Student: What is the target, and where does the binder sit?

Tutor: It is a CtsR family transcriptional regulator from a Clostridiaceae bacterium. The site is a mostly helical surface in the C-terminal half of the sequence, with hydrophobic side chains bordered by polar ones. The structures are computed, and every effect on binding is a judgment drawn from how a structure prediction model rates the interface, not a measurement.

Student: Here is the target sequence: MSNISDRIERMIDDLLDRHDGTVEISRNRLAEEISVVPSQISYVLSTRFTSSHGYVVESRRGGGGSITIRRINTSSPARAILHLVQEMPESNSQQQACQIISGLLRSELIDEPMAEVFKAAMSDLAYRKVDRQLADQVRSQVLQNTLAVLATLV

And here is the starting binder, an 89-residue miniprotein: GKGKLKKAGKEAPREESIKLYEKMTKNNLKSIKKILEERGIKVDFDIDETVKKMVEKVSKKVKNFYDLVKFVAEQAKLLIKLVEKALKQ

The predicted pose of the binder on its target:
């Protein structure tokens, strides 16, 4: 069912592109337009449009299911990166770190060669000399420090 | 790759970003030190001096993406070396 989720993600990203990074949509109306159930839209929002991936999703209380989706800090790359740094968990596995890096790539905050360098620095091989608990803690600190420095260059 | 980052025309001041880096680096080193001490491991690195050196390096020597690539590798190596040295006491 990744094809349906990919379609929903592309539609939302296209809407965001056309509306300068902020869109308000009716979940029910969107579900009707692309012939999906609202729970599929909610699933994509909860898994792919998260703060760790560079988005804020707000649901309006009452009033017909309106949601607002916003890319974090579309006018300031530095502020987007610093927000991500501040939200970063104290511990990250290799997989979790690579997911964060992939989010930076999707948001065009880094290019693909830079993403590959960051992923290599997050590999378990780089931290093999310490146990997993310390490795995950040190990995998170290296990534957090790297992104904070990246923010000084943008 | 091209090595360029997109710039949207508004940005946090460089000084503000460096101050946040300093604060985070200090807290992160304290956290590592605390974990090592809870394990009964004697920790002999000076957090304030280490932070000062790291901030000075960022301010003076990291000016572009090529410098950042070197920084990433050196940062990982530094932190692992500090932990490894503490573990071997």
């Amino acid at each position: 069912m990744s094809n349906i989720s990919d379609r929903i993600e592309r539609m939302i990203d296209d809407l965001l592109d056309r509306h300068d990074g902020t869109v308000e949509i009716s979940r029910n109306r969107l579900a009707e337009e692309i012939s999906v159930v609202p729970s599929q839209i909610s699933y994509v929002l909860s898994t792919r449009f998260t703060s760790s991936h560079g988005y804020v999703v707000e649901s309006r209380r009452g009033g017909g299911g309106s949601i607002t989706i916003r890319r974090i800090n579309t006018s300031s790359p530095a502020r987007a990166i610093l927000h991500l740094v501040q939200e970063m968990p104290e511990s990250n596995s290799q997989q979790q770190a690579c997911q964060i890096i992939s989010g930076l790539l999707r948001s065009e905050l880094i290019d693909e060669p830079m993403a590959e360098v960051f992923k290599a620095a997050m590999s378990d091989l780089a931290y093999r000399k310490v146990d997993r608990q310390l490795a995950d803690q040190v990995r998170s600190q290296v990534l957090q420090n790297t992104l904070a420095v990246l923010a000084t260059l943008v | 790759g091209k090595g360029k980052l997109k710039k949207a025309g508004k940005e946090a001041p460089r000084e503000e970003s460096i101050k946040l880096y300093e604060k985070m680096t200090k807290n992160n080193l304290k956290s590592i030190k605390k974990i090592l001490e809870e394990r009964g491991i004697k920790v002999d690195f000076d957090i304030d001096e280490t932070v000062k050196k790291m901030v000075e390096k960022v301010s003076k020597k990291v000016k572009n993406f090529y410098d950042l690539v070197k920084f990433v590798a050196e940062q990982a190596k530094l932190l692992i070396k500090l932990v490894e040295k503490a573990l071997k006491q």

Each candidate is compared with the parent sequence, meaning the best design so far. What happens with R39→V in the binder's first helix?

Tutor: R39 forms a salt bridge with the target's D131, hydrogen-bonds to Q133 and rests against L134. The candidate comes out far behind in the prediction. It has no reliable bound pose, so its contacts cannot be read, but a short, uncharged valine presumably cannot replace arginine's reach or charge.

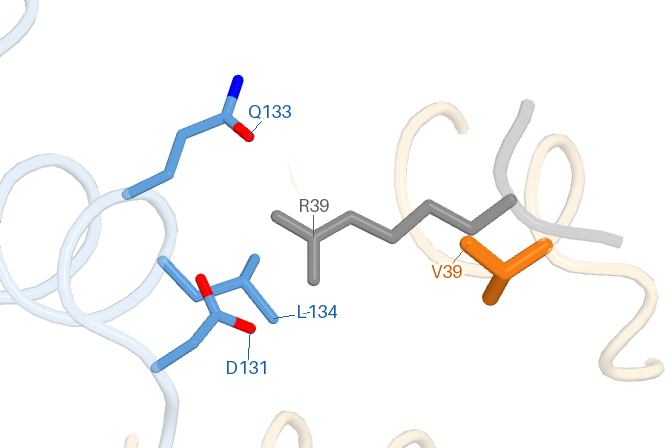
R39→V laid onto the earlier pose near D131, Q133 and L134, with the old side chain gray, the new one orange and target residues blue. In every panel, a dashed line is a polar contact in that particular model; some don't hold up in repeat predictions, and the text doesn't count them.

Student: What about A76→V in the third helix?

Tutor: A76 lies against the target's Y127 and V142. With valine, the binder is predicted to bind much more tightly. V76 meets the target's A121, and elsewhere the binder's F71 gains contact with T146, its N28 with N145 and its A12 with R79. The two extra methyl groups probably fill spare room in a hydrophobic patch. The parent sequence now carries V76.

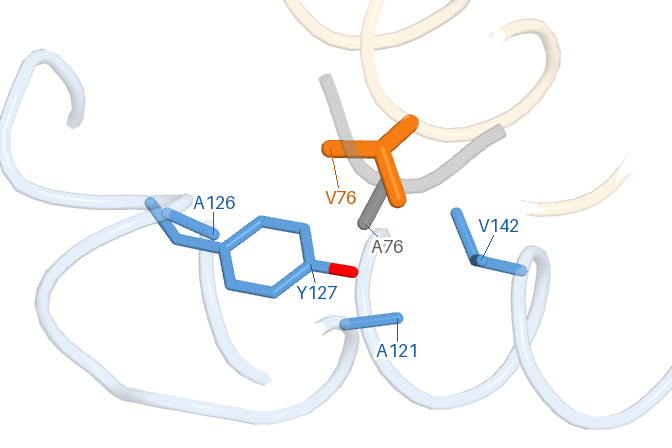
A76→V with the target's A121, A126, Y127 and V142.

Student: How does N28→S fare in the first helix?

Tutor: N28 sits against the target's Q141, hydrogen-bonding to its backbone and to Q144 and N145. This candidate falls far behind in the prediction. Serine still bonds to Q141 and N145, but loses Q144 and the backbone bond. A small hydroxyl seems unable to span three partners as asparagine's amide does.

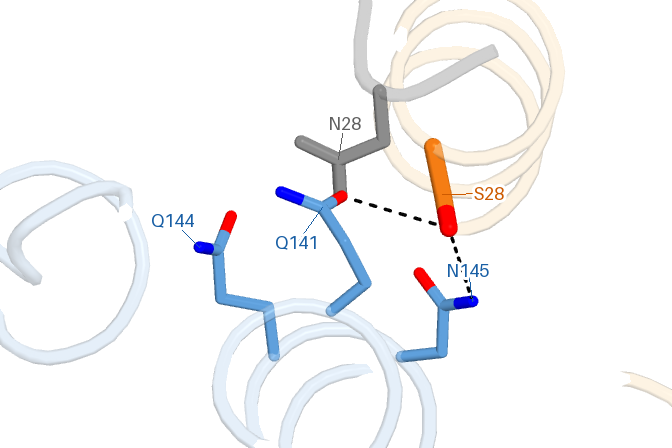
N28→S with the target's Q141, Q144 and N145.

Student: And L20→G, earlier in that helix?

Tutor: L20 nestles against the target's L82 and Q86. The glycine version is predicted to bind much more weakly. It only grazes L82, and nearby contacts rearrange, with the binder's R14 losing its hydrogen bond to T152. The likely cost is lost hydrophobic cover, and glycine also tends to loosen helices.

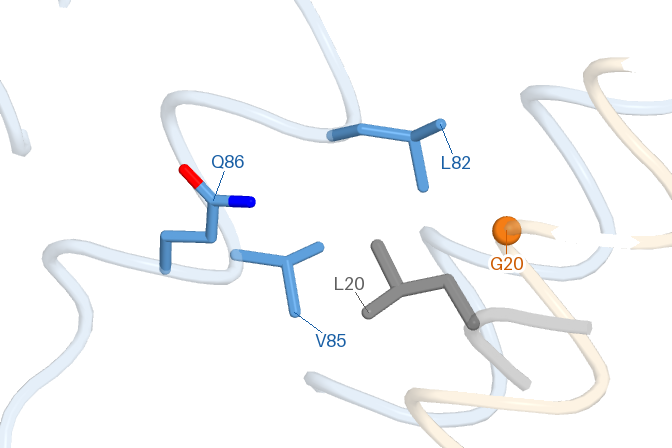
L20→G with the target's L82, V85 and Q86.

Student: What does N64→R do, in the loop before the third helix?

Tutor: N64 just brushes the target's L153. Arginine comes out far behind in the prediction. It brushes L153 too, so local contacts do not explain the result. In the following helix, the binder's V72 loses V117 and its Q75 loses T146. Asparagine often caps the start of a helix, so its role here may be structural.

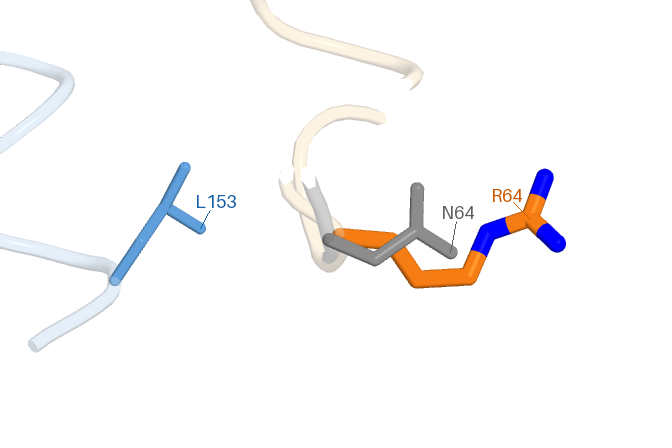
N64→R with the target's L153.

Student: What about K4→W, near the binder's N-terminus?

Tutor: K4 belongs to a loop and touches the target's D13, outside the main site. The prediction is essentially unchanged. Tryptophan finds no lasting contact, which suggests that the lysine's contact matters little and that a large ring gains nothing without a pocket. The parent sequence keeps K4.

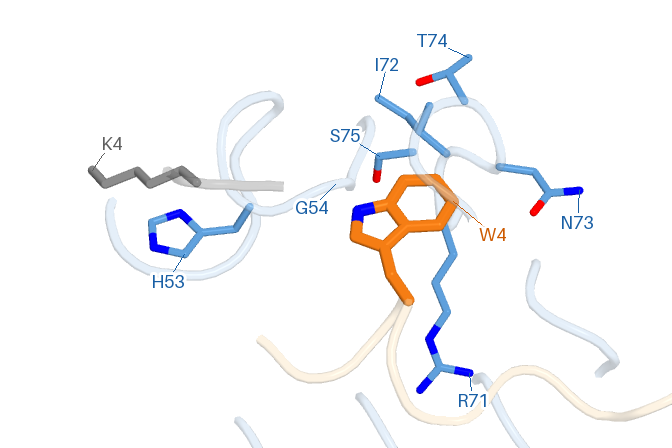
K4→W, with the old binder laid onto the new pose, near the target's H53, G54 and R71 to S75.

Student: How does L20→E compare with the parent sequence?

Tutor: Again the edit replaces the leucine against the target's L82 and Q86, and again the binder is predicted to bind much more weakly. Glutamate reaches L82 but not Q86, the pose shifts, and the binder's F71 and V72 lose T146 and V117. Taken with glycine, this suggests that the position needs hydrophobic bulk, which a charged side chain supplies poorly.

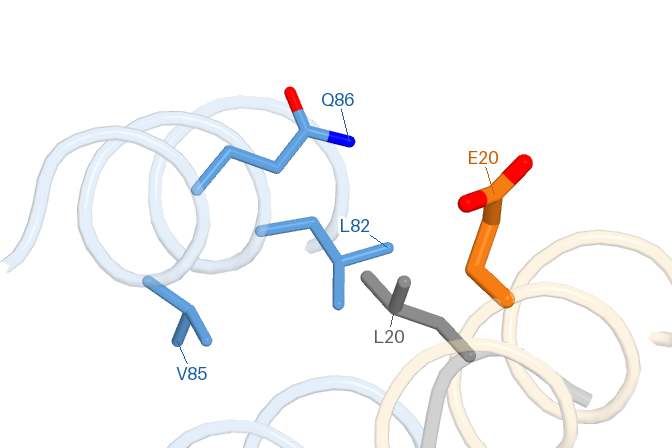
L20→E with the target's L82, V85 and Q86.

Student: And V62→N, in the loop after the second helix?

Tutor: V62 leans on the target's V149. The edit puts the candidate far behind in the prediction. Asparagine only skims V149 and L153, while the binder's N28 and I32 each lose a contact with Q141. A polar amide is probably a poor match for two hydrocarbon side chains that offer it no hydrogen bond.

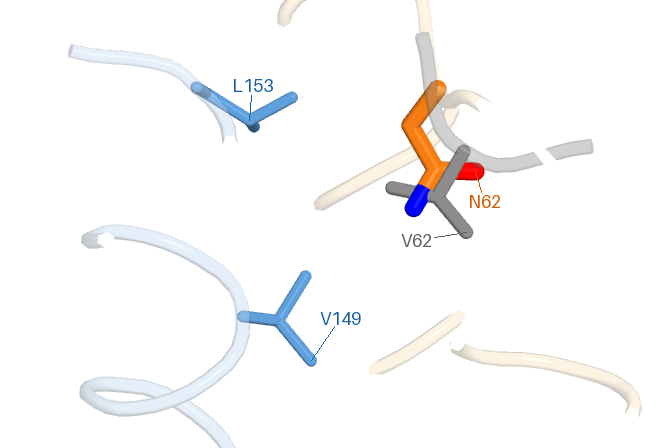
V62→N with the target's V149 and L153.

Student: What happens with R14→S in the first helix?

Tutor: R14 lies along the target's T152 and hydrogen-bonds to it. With serine, the binder is predicted to bind much more weakly. S14 hardly reaches T152, and the bond is gone. Serine can form hydrogen bonds too, so arginine's length is probably part of what matters.

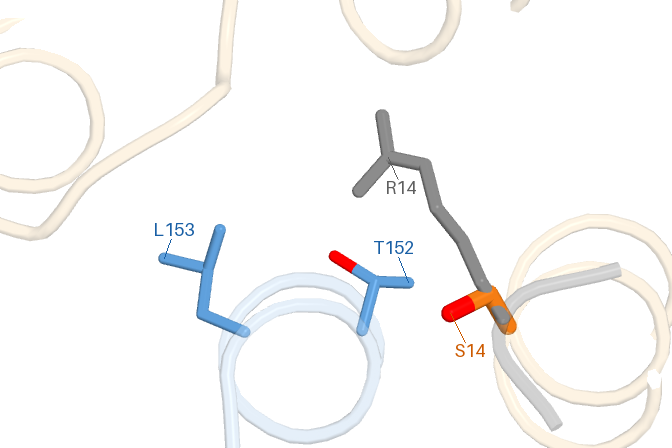
R14→S with the target's T152 and L153.

Student: What about I80→M in the third helix?

Tutor: I80 rests on the target's Y127. Methionine comes out ahead in the prediction. It keeps Y127 and adds V130, probably because its longer, flexible chain reaches across both. The gain comes despite losing the salt bridge from the binder's E84 to K129 and the contact from its A12 to R79, so neither seems essential. M80 joins V76 in the parent sequence.

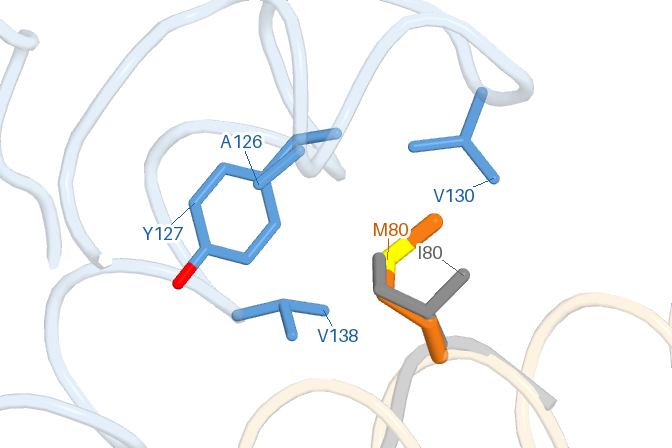
I80→M with the target's A126, Y127, V130 and V138.

Student: Does methionine suit the first helix, as R39→M?

Tutor: In this parent sequence, R39 pairs with the target's D131 and touches L134. The candidate is predicted to bind more weakly. Methionine makes no stable target contact, and the binder's V76 loses V142. Since a long neutral side chain falls behind as well as a short one, the positive charge facing D131 is the likely requirement.

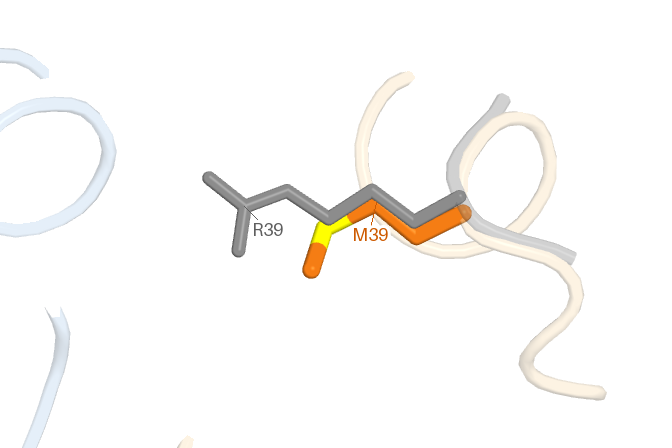
R39→M, with the old binder laid onto the new pose and no target residue close enough to be drawn.

Student: What does N28→S do now that M80 is present?

Tutor: N28 still links the target's Q141, Q144 and N145. Serine comes out behind in the prediction, by less than before. This time it holds only Q141. Both parent sequences point to the same inference, that the amide supports a network serine cannot fully maintain.

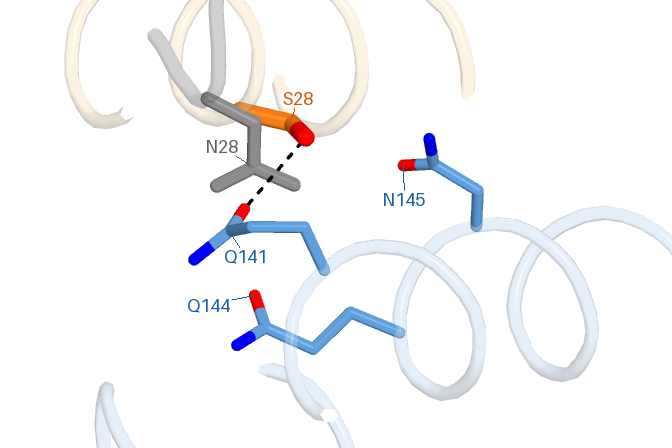
N28→S in the M80 background, with the target's Q141, Q144 and N145.

Student: And L5→N in the N-terminal loop?

Tutor: L5 makes glancing contact with the target's D111 and V154. The candidate is about level in the prediction. Asparagine has no persistent partner, so the leucine probably contributes little. The binder's F65 picks up L150 without an evident benefit, and the parent sequence stays.

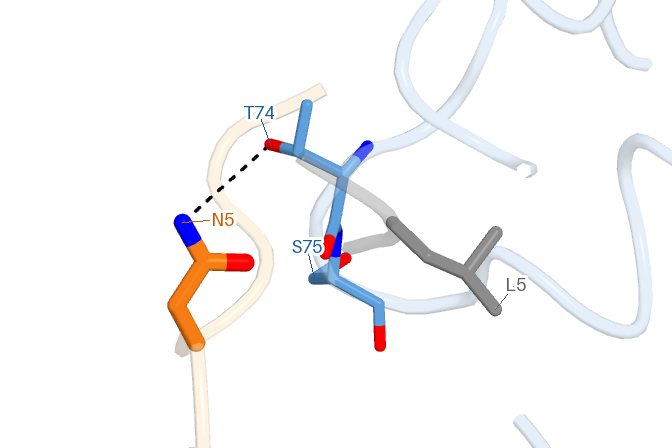
L5→N, with the old binder laid onto the new pose, near the target's T74 and S75.

Student: How about A8→S in the same loop?

Tutor: A8 scarcely touches the target's V154. Predicted binding stays about the same, so the edit is not kept. Serine instead brushes the target from T74 to P77. Trading one faint contact for another suggests that this loop has no settled place on the surface.

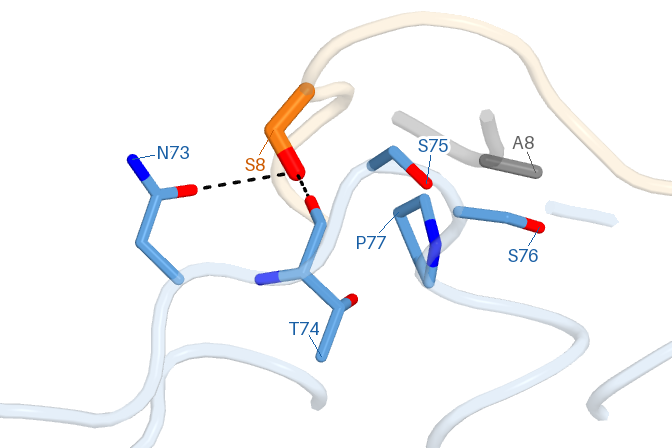
A8→S, with the old binder laid onto the new pose, near the target's N73 to P77.

Student: What does K6→P do?

Tutor: K6, also in that loop, has no regular partner on the target. The prediction shows no real difference, and K6 stays. Proline makes no lasting contact either, and its backbone constraint is presumably easy to accommodate outside a helix.

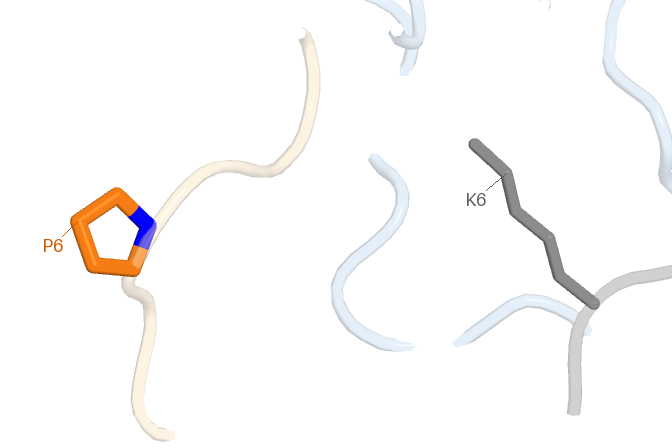
K6→P, with the old binder laid onto the new pose and no target residue close enough to be drawn.

Student: And L29→F in the first helix?

Tutor: L29 lightly touches the target's Q141. Phenylalanine comes out roughly even in the prediction and is not carried forward. The ring also only grazes Q141. The binder's N28 loses two hydrogen bonds and its I32 leaves Q141, while its T25 gains a bond to N145 and its E16 and L20 gain contacts with L82 and V85. These changes may offset one another.

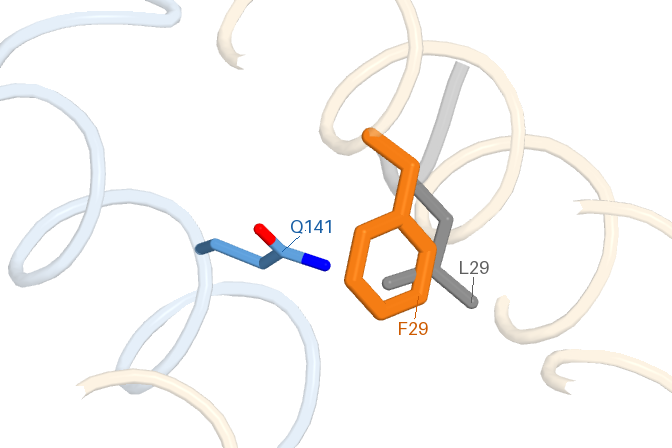
L29→F with the target's Q141.

Student: What about G9→S in the N-terminal loop?

Tutor: G9 has no consistent contact with the target. The candidate is predicted to bind about as tightly as the parent sequence, which remains in place. Serine finds no partner either, so its hydroxyl appears to add nothing.

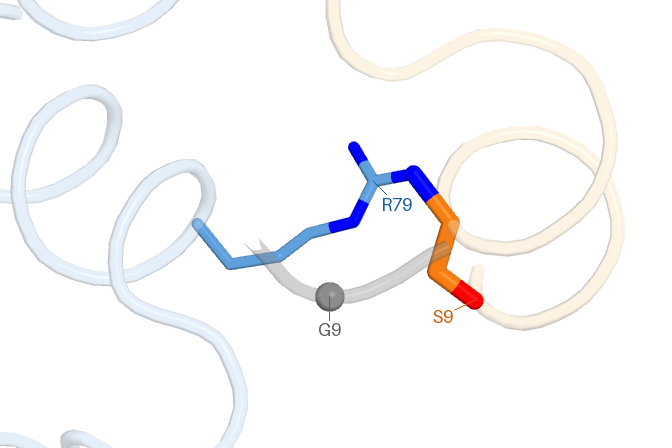
G9→S, with the old binder laid onto the new pose, near the target's R79.

Student: Which design is best overall?

Tutor: The one carrying A76→V and I80→M. It comes out far ahead of the start in the prediction, with a confidently modelled interface. Its sequence is: GKGKLKKAGKEAPREESIKLYEKMTKNNLKSIKKILEERGIKVDFDIDETVKKMVEKVSKKVKNFYDLVKFVAEQVKLLMKLVEKALKQ

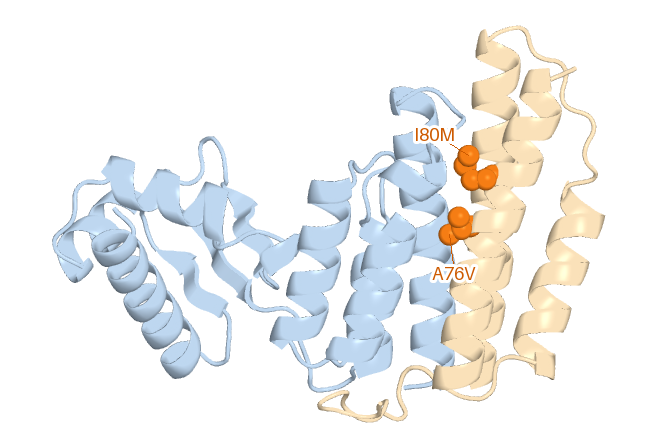
The final complex, with the target pale blue, the binder pale orange and the changed side chains, V76 and M80, as orange spheres.

Student: So what does this target want from a binder?

Tutor: The predictions favor close hydrophobic packing from the binder's third helix, with valine at 76 against the target's A121 and V142, and methionine at 80 across Y127 and V130. The binder's L68, V69, F71 and V72 extend that surface, though no edit tests them. Hydrophobic side chains are also favored at binder position 20, facing L82, and at 62, facing V149.

Around this packing, the predictions favor polar groups with enough reach: the binder's R14 to T152, its N28 to Q141, Q144 and N145, and its R39 to D131. They also favor keeping the binder's N64, for reasons the contacts leave unclear. The edits to avoid are those that shorten these polar side chains, remove the charge at 39, put arginine at 64, or replace the hydrophobic side chains at 20 and 62 with tiny or polar ones. The substitutions tried in the N-terminal loop and at 29 make little predicted difference.